Mutations in a minibinder for a metal-binding protein

Target, a metal-binding protein: MDACLDYLRENGAEPALVIDPHAVVTAPWTTFKCQFGCEHFGKNHCCPPEAPDYTRTRAVLDSFSTGILFRVHHWNATAMAAEGARRLFLDGYYKALAFGSGPCKLCPSCAPEGCRFPGRAIPAMEACGIDVFATARAHGLEVRTLRVLGEERNHFGLILVE

Starting binder: QKPFLPPGASKESRRKFYAIMNDHHDVYMAQGEDAAKKRYKANLKESGIGDYSDKQLEEAYADFYKRFIAQ

Computed backbone of the complex, before any changes:
């Protein structure tokens, strides 16, 4: 697990925190907002309605004892979460899973027969019913939604370890 | 693997790096890779984060590209 934390921190995670996945906040309204406010809803395998709903996500979260929540101030959170989970799997964490930030961009459009990159495509936390704002605040992390010239970006990733 | 940021980088230096990364992404999407590379190197040189030779700027960009673009 330390190698994954080092990877995240070396690539701009501020912070990378070991967390209890039971403390991750889920809510039914997150995917509802995605359905009406997200241009990607229903367009790929990582967005609603294809992504797990919040009750399925809750069950997944509750089946893990250890997770990593991280924040970056740059654009690359999703790829880092996927790579972190891959490194954990190679270290023997056979259940390792990742959630990213924003819609999947691996293909121009999803294949109707199934995902072309099943080990690399990861859903956004919000699309899976995770309340990112409440989860970040529960761990002492400030979330800002205002956009101004020169404003820092805030993007989160979540990795379930074991 | 080498840290993306210098060890013990100040909060200000880290903020400058992230701004440089985000500017690169915006320029890449609007103008393409060649323009984004030039912008990244110019911004890094002018940032005050360190003294970079032209060789060191090329090496810094190559490391950034390997980590975040060529995945």
């Amino acid at each position: 697990m330390d190698a994954c934390l080092d990877y995240l921190r070396e690539n701009g995670a501020e912070p990378a925190l070991v967390i209890d996945p039971h403390a991750v906040v889920t809510a039914p309204w997150t995917t509802f907002k995605c359905q009406f406010g997200c241009e990607h809803f229903g367009k790929n395998h990582c967005c609603p309605p294809e992504a797990p709903d919040y009750t399925r996500t809750r069950a997944v979260l509750d089946s893990f004892s250890t997770g990593i929540l991280f924040r970056v101030h740059h654009w690359n959170a999703t790829a880092m979460a996927a790579e972190g989970a891959r490194r954990l799997f190679l270290d023997g964490y056979y259940k390792a899973l990742a959630f990213g930030s924003g819609p999947c961009k691996l293909c121009p459009s999803c294949a109707p027969e199934g995902c072309r990159f099943p080990g690399r495509a990861i859903p956004a936390m919000e699309a899976c019913g995770i309340d990112v704002f409440a989860t970040a605040r529960a761990h002492g992390l400030e979330v800002r939604t205002l956009r101004v010239l020169g404003e820092e970006r805030n993007h989160f990733g979540l990795i379930l370890v074991e | 693997q080498k840290p993306f940021l210098p060890p013990g980088a100040s909060k200000e230096s880290r903020r400058k790096f992230y701004a440089i990364m985000n500017d690169h992404h915006d320029v890449y999407m609007a103008q393409g890779e060649d323009a984004a590379k030039k912008r990244y190197k110019a911004n890094l040189k002018e940032s005050g984060i360190g003294d970079y030779s032209d060789k060191q700027l090329e090496e810094a960009y190559a490391d950034f590209y390997k980590r975040f673009i060529a995945q």

All structures and outcomes here come from a prediction model, not from measurement, and real binding may differ.

How does the starting binder, the first template, respond to p.Phe4Lys/p.Asp26Asn?

Prediction: The pair is computed to be unfavorable. Both mutations, in the opening loop and helix 1, make the binder more positive. Neither design docks reliably, so contacts cannot explain the difference.

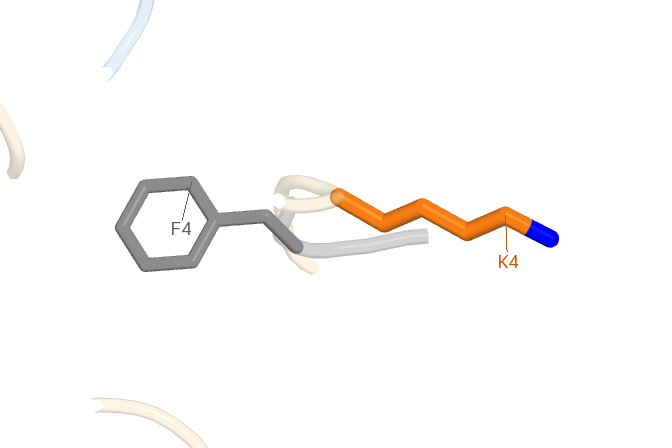
Close-up of p.Phe4Lys, with the old side chain gray, the new one orange and no target residue near enough to appear in blue. Dashes in these pictures mark polar contacts in a single prediction; a bond that most other predictions lack is treated as absent in the text.

What comes of p.Lys2Phe/p.Tyr28Arg?

Prediction: This is a predicted gain, and the candidate becomes the template. The binder now settles against the target, although neither Phe2 in the opening loop nor Arg28 in helix 1 holds a steady contact. Which mutation helps is unclear.

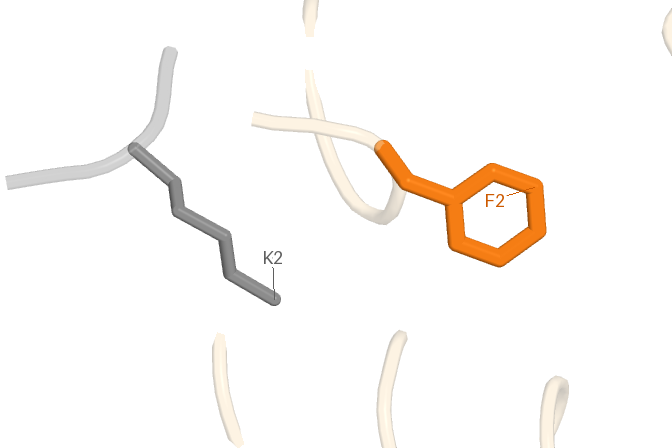
Close-up of p.Lys2Phe, with no target residue near enough to draw.

How does p.Phe4Val/p.Arg15Lys compare with the template?

Prediction: It is predicted to bind worse. Binder Phe4 rests against target Asn11 in the template, while Arg15 in helix 1 has no stable partner. The candidate lacks a reliable pose, and the cause could lie in either shorter side chain.

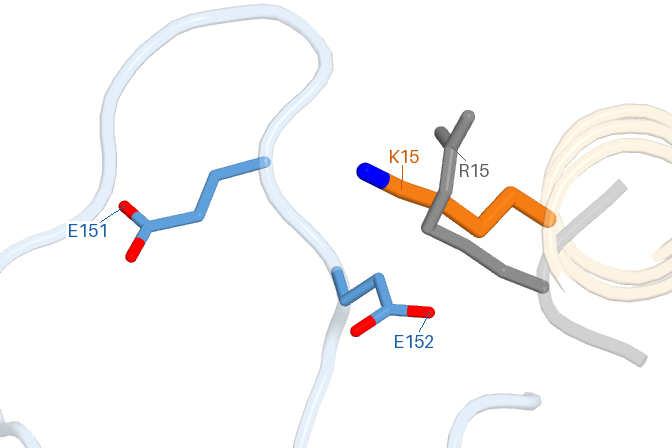
Close-up of p.Arg15Lys with target Glu151 and Glu152.

What follows from p.Asn22Gln/p.Ile69Lys?

Prediction: A large predicted loss, with no dependable docking. Binder Asn22, in helix 1, hydrogen-bonds to target Arg153 and the backbone of target His73 and Trp75. Binder Ile69, in helix 3, lies against that tryptophan. Glutamine may overreach the backbone, and lysine brings charge to a hydrophobic contact.

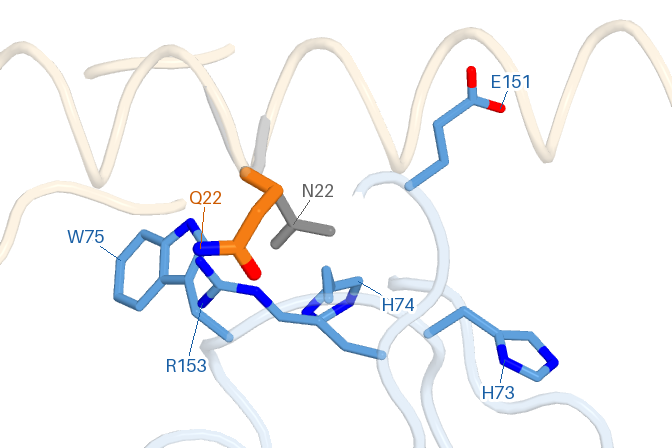
Close-up of p.Asn22Gln with target His73, His74, Trp75 and Arg153.

How does the binder fare with p.Arg15Lys/p.Tyr18His?

Prediction: It is predicted to bind far worse. Binder Tyr18, in helix 1, covers target Gly12, Glu14, His73 and His74, hydrogen-bonding to Glu14 and the Gly12 backbone. The smaller histidine probably cannot span this patch, though Lys15 may share the blame for the uncertain pose.

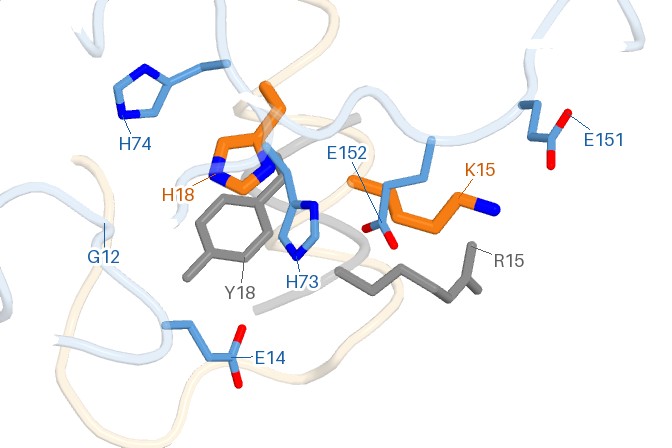
Close-up of p.Tyr18His and p.Arg15Lys with target Gly12, Glu14, His73, His74 and Glu152.

What is the effect of p.Asn22Asp/p.Gln56Glu?

Prediction: The change is computed to be unfavorable, and the docking becomes uncertain. Aspartate matches the size of binder Asn22 but cannot donate a side-chain hydrogen bond, which the target backbone may require. Binder Gln56, in helix 3, has no steady contact to lose.

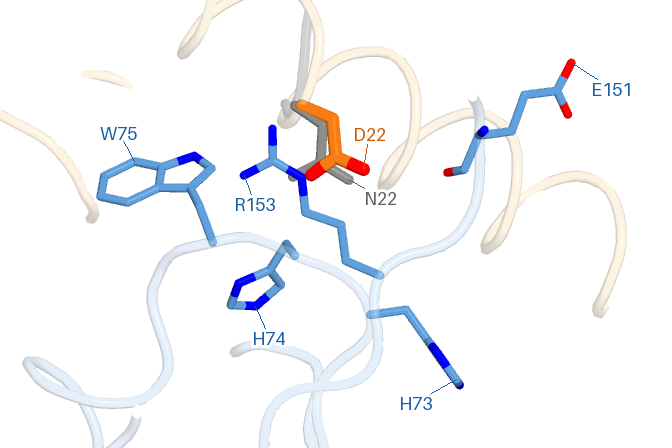
Close-up of p.Asn22Asp with target His73, His74, Trp75 and Arg153.

What happens with p.Phe4Ala/p.Tyr40Phe?

Prediction: A large predicted gain makes this the new template. Binder position 4 gives up its contact with target Asn11, and position 40, in helix 2, stays without a steady partner. Elsewhere, binder Arg67 in helix 3 gains a hydrogen bond to the backbone of target Glu10. The benefit may be indirect, through a shift in how the binder sits.

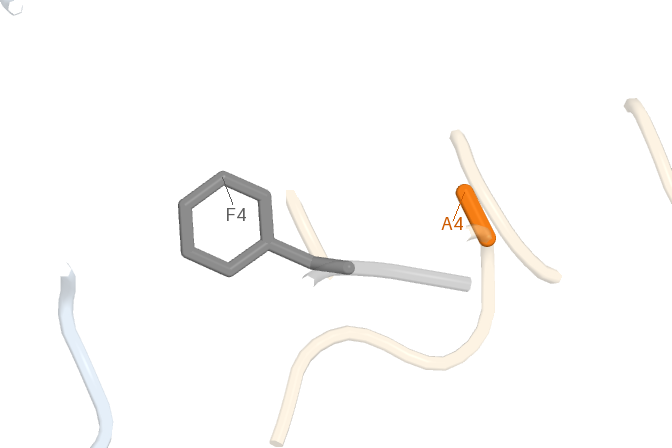
Close-up of p.Phe4Ala, with no target residue near enough to draw.

Where does p.Met21Ser/p.Phe68Tyr leave the binder?

Prediction: It is computed to be strongly unfavorable, with no settled pose. In the template, Met21 in helix 1 leans on target His74, and Phe68 in helix 3 fits against target Asn11, Trp75 and Asn76. Serine offers less nonpolar surface, and tyrosine's hydroxyl may be hard to accommodate.

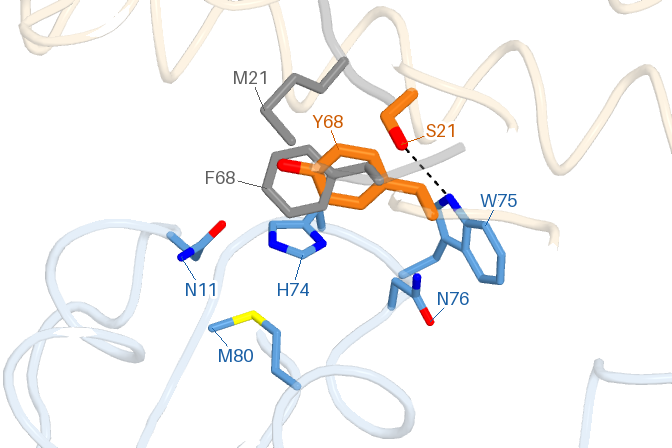
Close-up of p.Phe68Tyr and p.Met21Ser with target Asn11, His74, Trp75 and Asn76.

What does p.Tyr18Lys/p.Arg67His do?

Prediction: The candidate is predicted to bind much worse and no longer docks reliably. Lysine could pair with target Glu14, but lacks the broad ring that binder Tyr18 lays across the site. Histidine is probably too short to keep the bond from binder Arg67 to target Glu10.

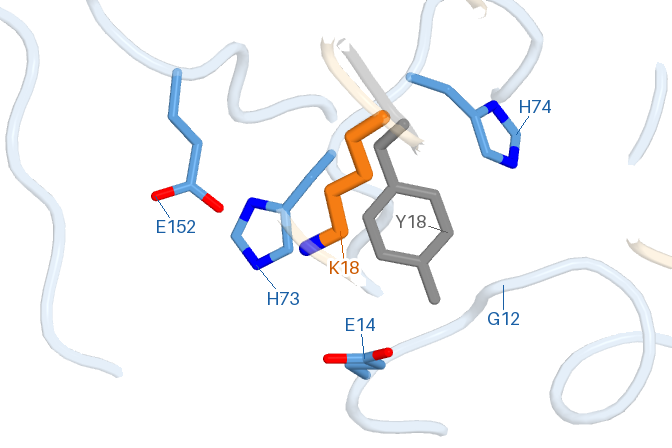
Close-up of p.Tyr18Lys with target Gly12, Glu14, His73 and His74.

How does p.Arg15His/p.His25Leu/p.Ile69Phe turn out?

Prediction: The predicted loss is large, and the pose is unresolved. Binder Arg15 now forms a salt bridge with target Glu152, which mostly neutral histidine would struggle to keep. Binder His25 (helix 1) and Ile69 both touch target Trp75, so reshaping them may spoil that fit despite the hydrophobic replacements.

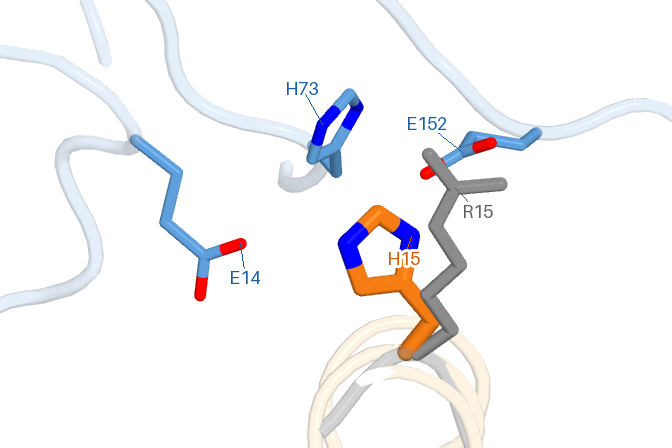
Close-up of p.Arg15His with target Glu14, His73 and Glu152.

What is the outcome of p.Gln1Met/p.Arg14Leu/p.Phe68Tyr?

Prediction: This combination is computed to be highly unfavorable, leaving no dependable pose. Binder Gln1 only grazes target Glu10, but binder Arg14, in helix 1, makes a salt bridge with target Glu14 that leucine cannot form. Tyr68 again adds a hydroxyl beside target Trp75 and may contribute.

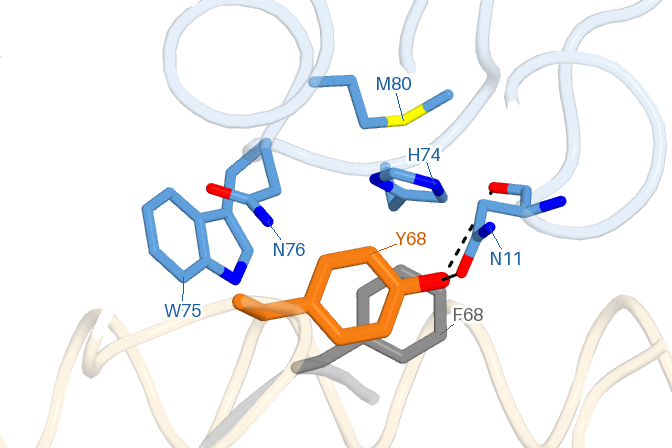
Close-up of p.Phe68Tyr with target Asn11, His74, Trp75 and Asn76.

How does the template respond to p.Gln1Lys/p.Arg67Phe?

Prediction: Predicted binding is far worse, and the docking is uncertain. Phenylalanine has no side-chain donor for the backbone of target Glu10. Since binder Gln1 hardly reaches the target, losing Arg67 is the likelier cause.

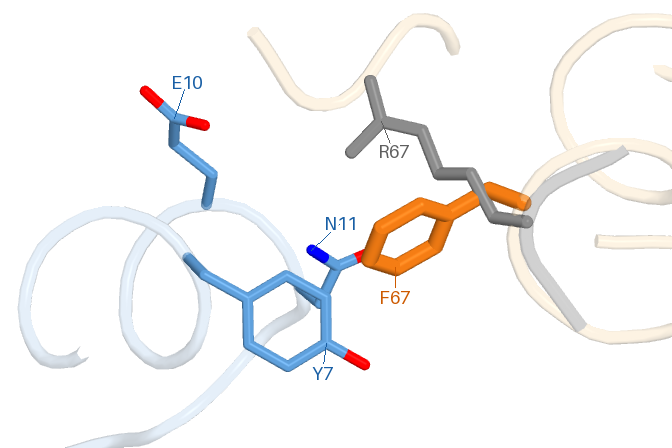
Close-up of p.Arg67Phe with target Tyr7, Glu10 and Asn11.

What comes of p.Asn22Tyr/p.Arg67Phe/p.Phe68Tyr?

Prediction: A large predicted loss, without a reliable pose. A bulky ring replaces the compact amide of binder Asn22 against the backbone of target His73 and Trp75. The other mutations disturb helix 3's contacts around target Glu10 and Asn11, so none can be singled out.

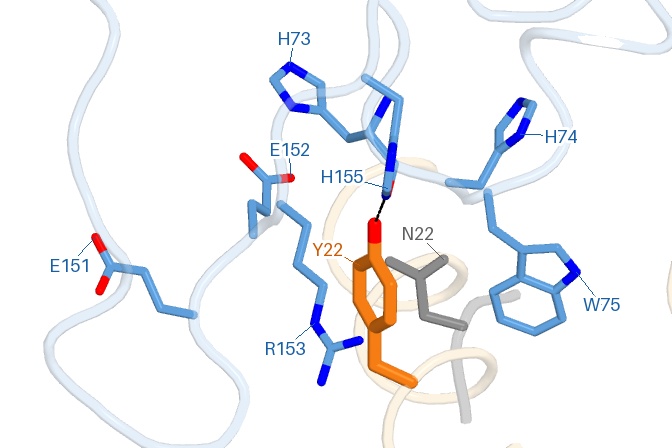
Close-up of p.Asn22Tyr with target His73, His74, Trp75 and Arg153.

How does p.Lys41Leu/p.Glu46Ala/p.Gly50Ala compare?

Prediction: It is computed to be favorable and is carried forward as the template. These positions, in helix 2 and the following loop, have no steady target contact before or after. Leucine and alanine suit helices, and replacing glycine stiffens a chain, so a steadier fold is one possible reason.

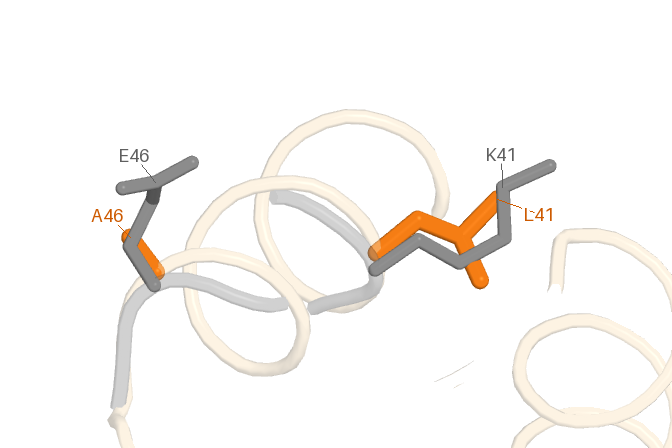
Close-up of p.Lys41Leu and p.Glu46Ala, with no target residue near enough to draw.

What follows from p.Phe2Leu/p.Asn22Asp/p.Arg28Tyr?

Prediction: The candidate is predicted to bind far worse, with no settled placement. Binder Phe2 now lies against target Asn11 and Gly12, where leucine offers no flat ring. Asp22 again removes a hydrogen-bond donor, while binder Arg28 merely brushes target Trp75 before reverting to tyrosine.

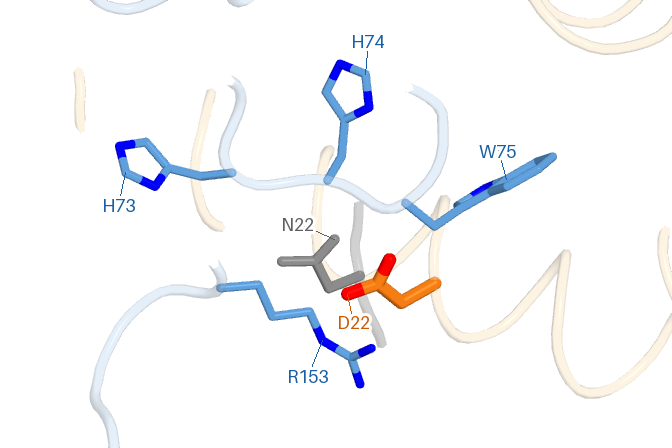
Close-up of p.Asn22Asp with target His73, His74, Trp75 and Arg153.

What is the effect of p.Phe2Trp/p.Phe64Trp?

Prediction: The pair is computed to be very unfavorable, and reliable docking is lost. Tryptophan may fit target Asn11 and Gly12 less well than binder Phe2 does. Binder Phe64, in helix 3, has no steady target contact, but enlarging it could disturb the fold.

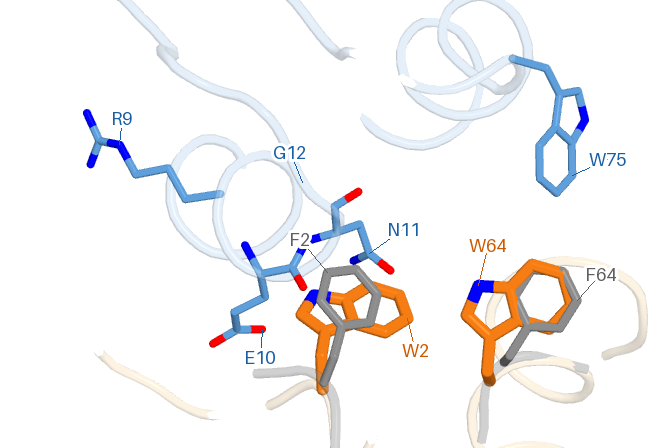
Close-up of p.Phe2Trp and p.Phe64Trp with target Glu10, Asn11, Gly12 and Trp75.

How does the binder fare with p.Arg15Lys/p.Met21Glu/p.Arg67Ser?

Prediction: The result is a large predicted loss and an uncertain pose. Binder Arg15 engages both target His73 and Glu152, and lysine keeps its charge but not its spread of donors. Glu21 puts charge where methionine meets target His74, and Ser67 probably cannot reach target Glu10.

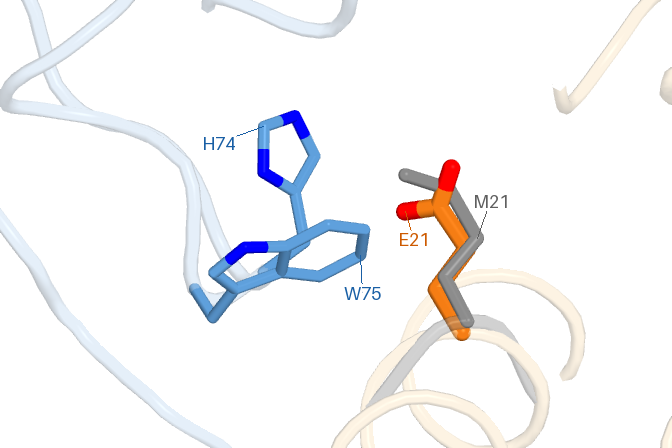
Close-up of p.Met21Glu with target His74 and Trp75.

What happens with p.His25Gln/p.Arg67Lys?

Prediction: It is predicted to bind much worse, though it still docks. Binder Gln25 keeps the contact with target Trp75, but Lys67 loses the bond to target Glu10 and only skims target Asn11. Binder Arg14 and Tyr18 stop packing against target Glu14, as does Asn22 against target His74. A new hydrogen bond from the binder's Met21 backbone to target Trp75 apparently cannot compensate.

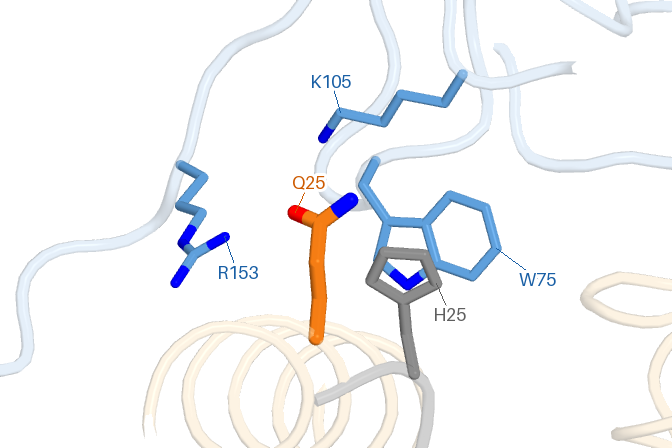
Close-up of p.His25Gln with target Trp75, Lys105 and Arg153.

What does p.Phe2Lys/p.Gln56Glu do?

Prediction: It is computed to be strongly unfavorable. Binder Lys2 loses the ring's contact with target Asn11 and Gly12, the likelier cause, since position 56 has no steady partner either way. Binder Asn22 also stops packing against target His74, while the backbones of binder Met21 and Gln71 gain hydrogen bonds to target Trp75 and Arg120, respectively.

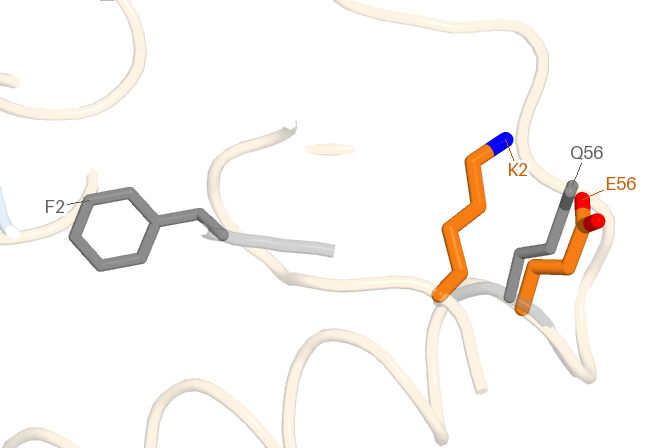
Close-up of p.Phe2Lys and p.Gln56Glu, with no target residue near enough to draw.

The best design carries p.Lys2Phe/p.Phe4Ala/p.Tyr28Arg/p.Tyr40Phe/p.Lys41Leu/p.Glu46Ala/p.Gly50Ala. It has a confidently modelled interface and is predicted to bind far better than the start.

Final binder: QFPALPPGASKESRRKFYAIMNDHHDVRMAQGEDAAKKRFLANLKASGIADYSDKQLEEAYADFYKRFIAQ

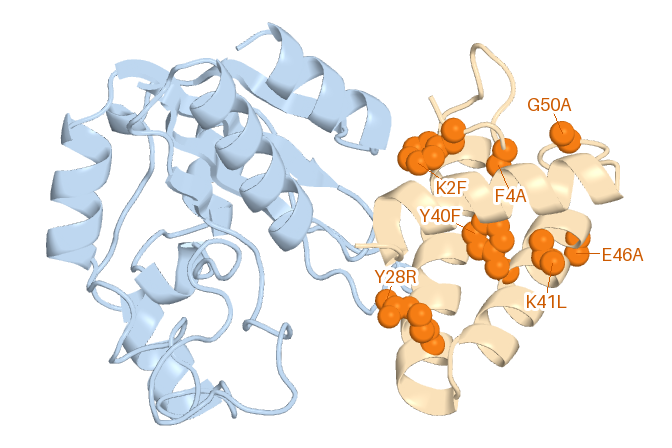
The final complex, with the target pale blue, the binder pale orange and side chains that differ from the start as orange spheres.

What does this target want from a binder?

Along binder helix 1, the predictions favor arginines at 14 and 15 for target Glu14 and Glu152, and aspartate at 26 for target Arg153. Between them, Tyr18 supplies a hydrogen-bonding ring across target Gly12, Glu14, His73 and His74, and Asn22 a compact amide for the backbone of target His73 and Trp75. Binder Met21 gives target His74 a nonpolar partner, while binder His25, Phe68 and Ile69 pack around target Trp75. Near target Glu10 to Gly12, the predictions favor a phenyl ring at binder position 2 and arginine's long reach at 67.

Because mutations come in groups, each single preference is an inference. The predicted gains come from positions that, Phe2 aside, end up with little or no target contact. The predictions argue against stripping the binder's interface arginines, adding charge at its nonpolar contacts, and trusting close substitutes such as lysine for Arg15 or Arg67, glutamine or aspartate for Asn22, or tyrosine for Phe68.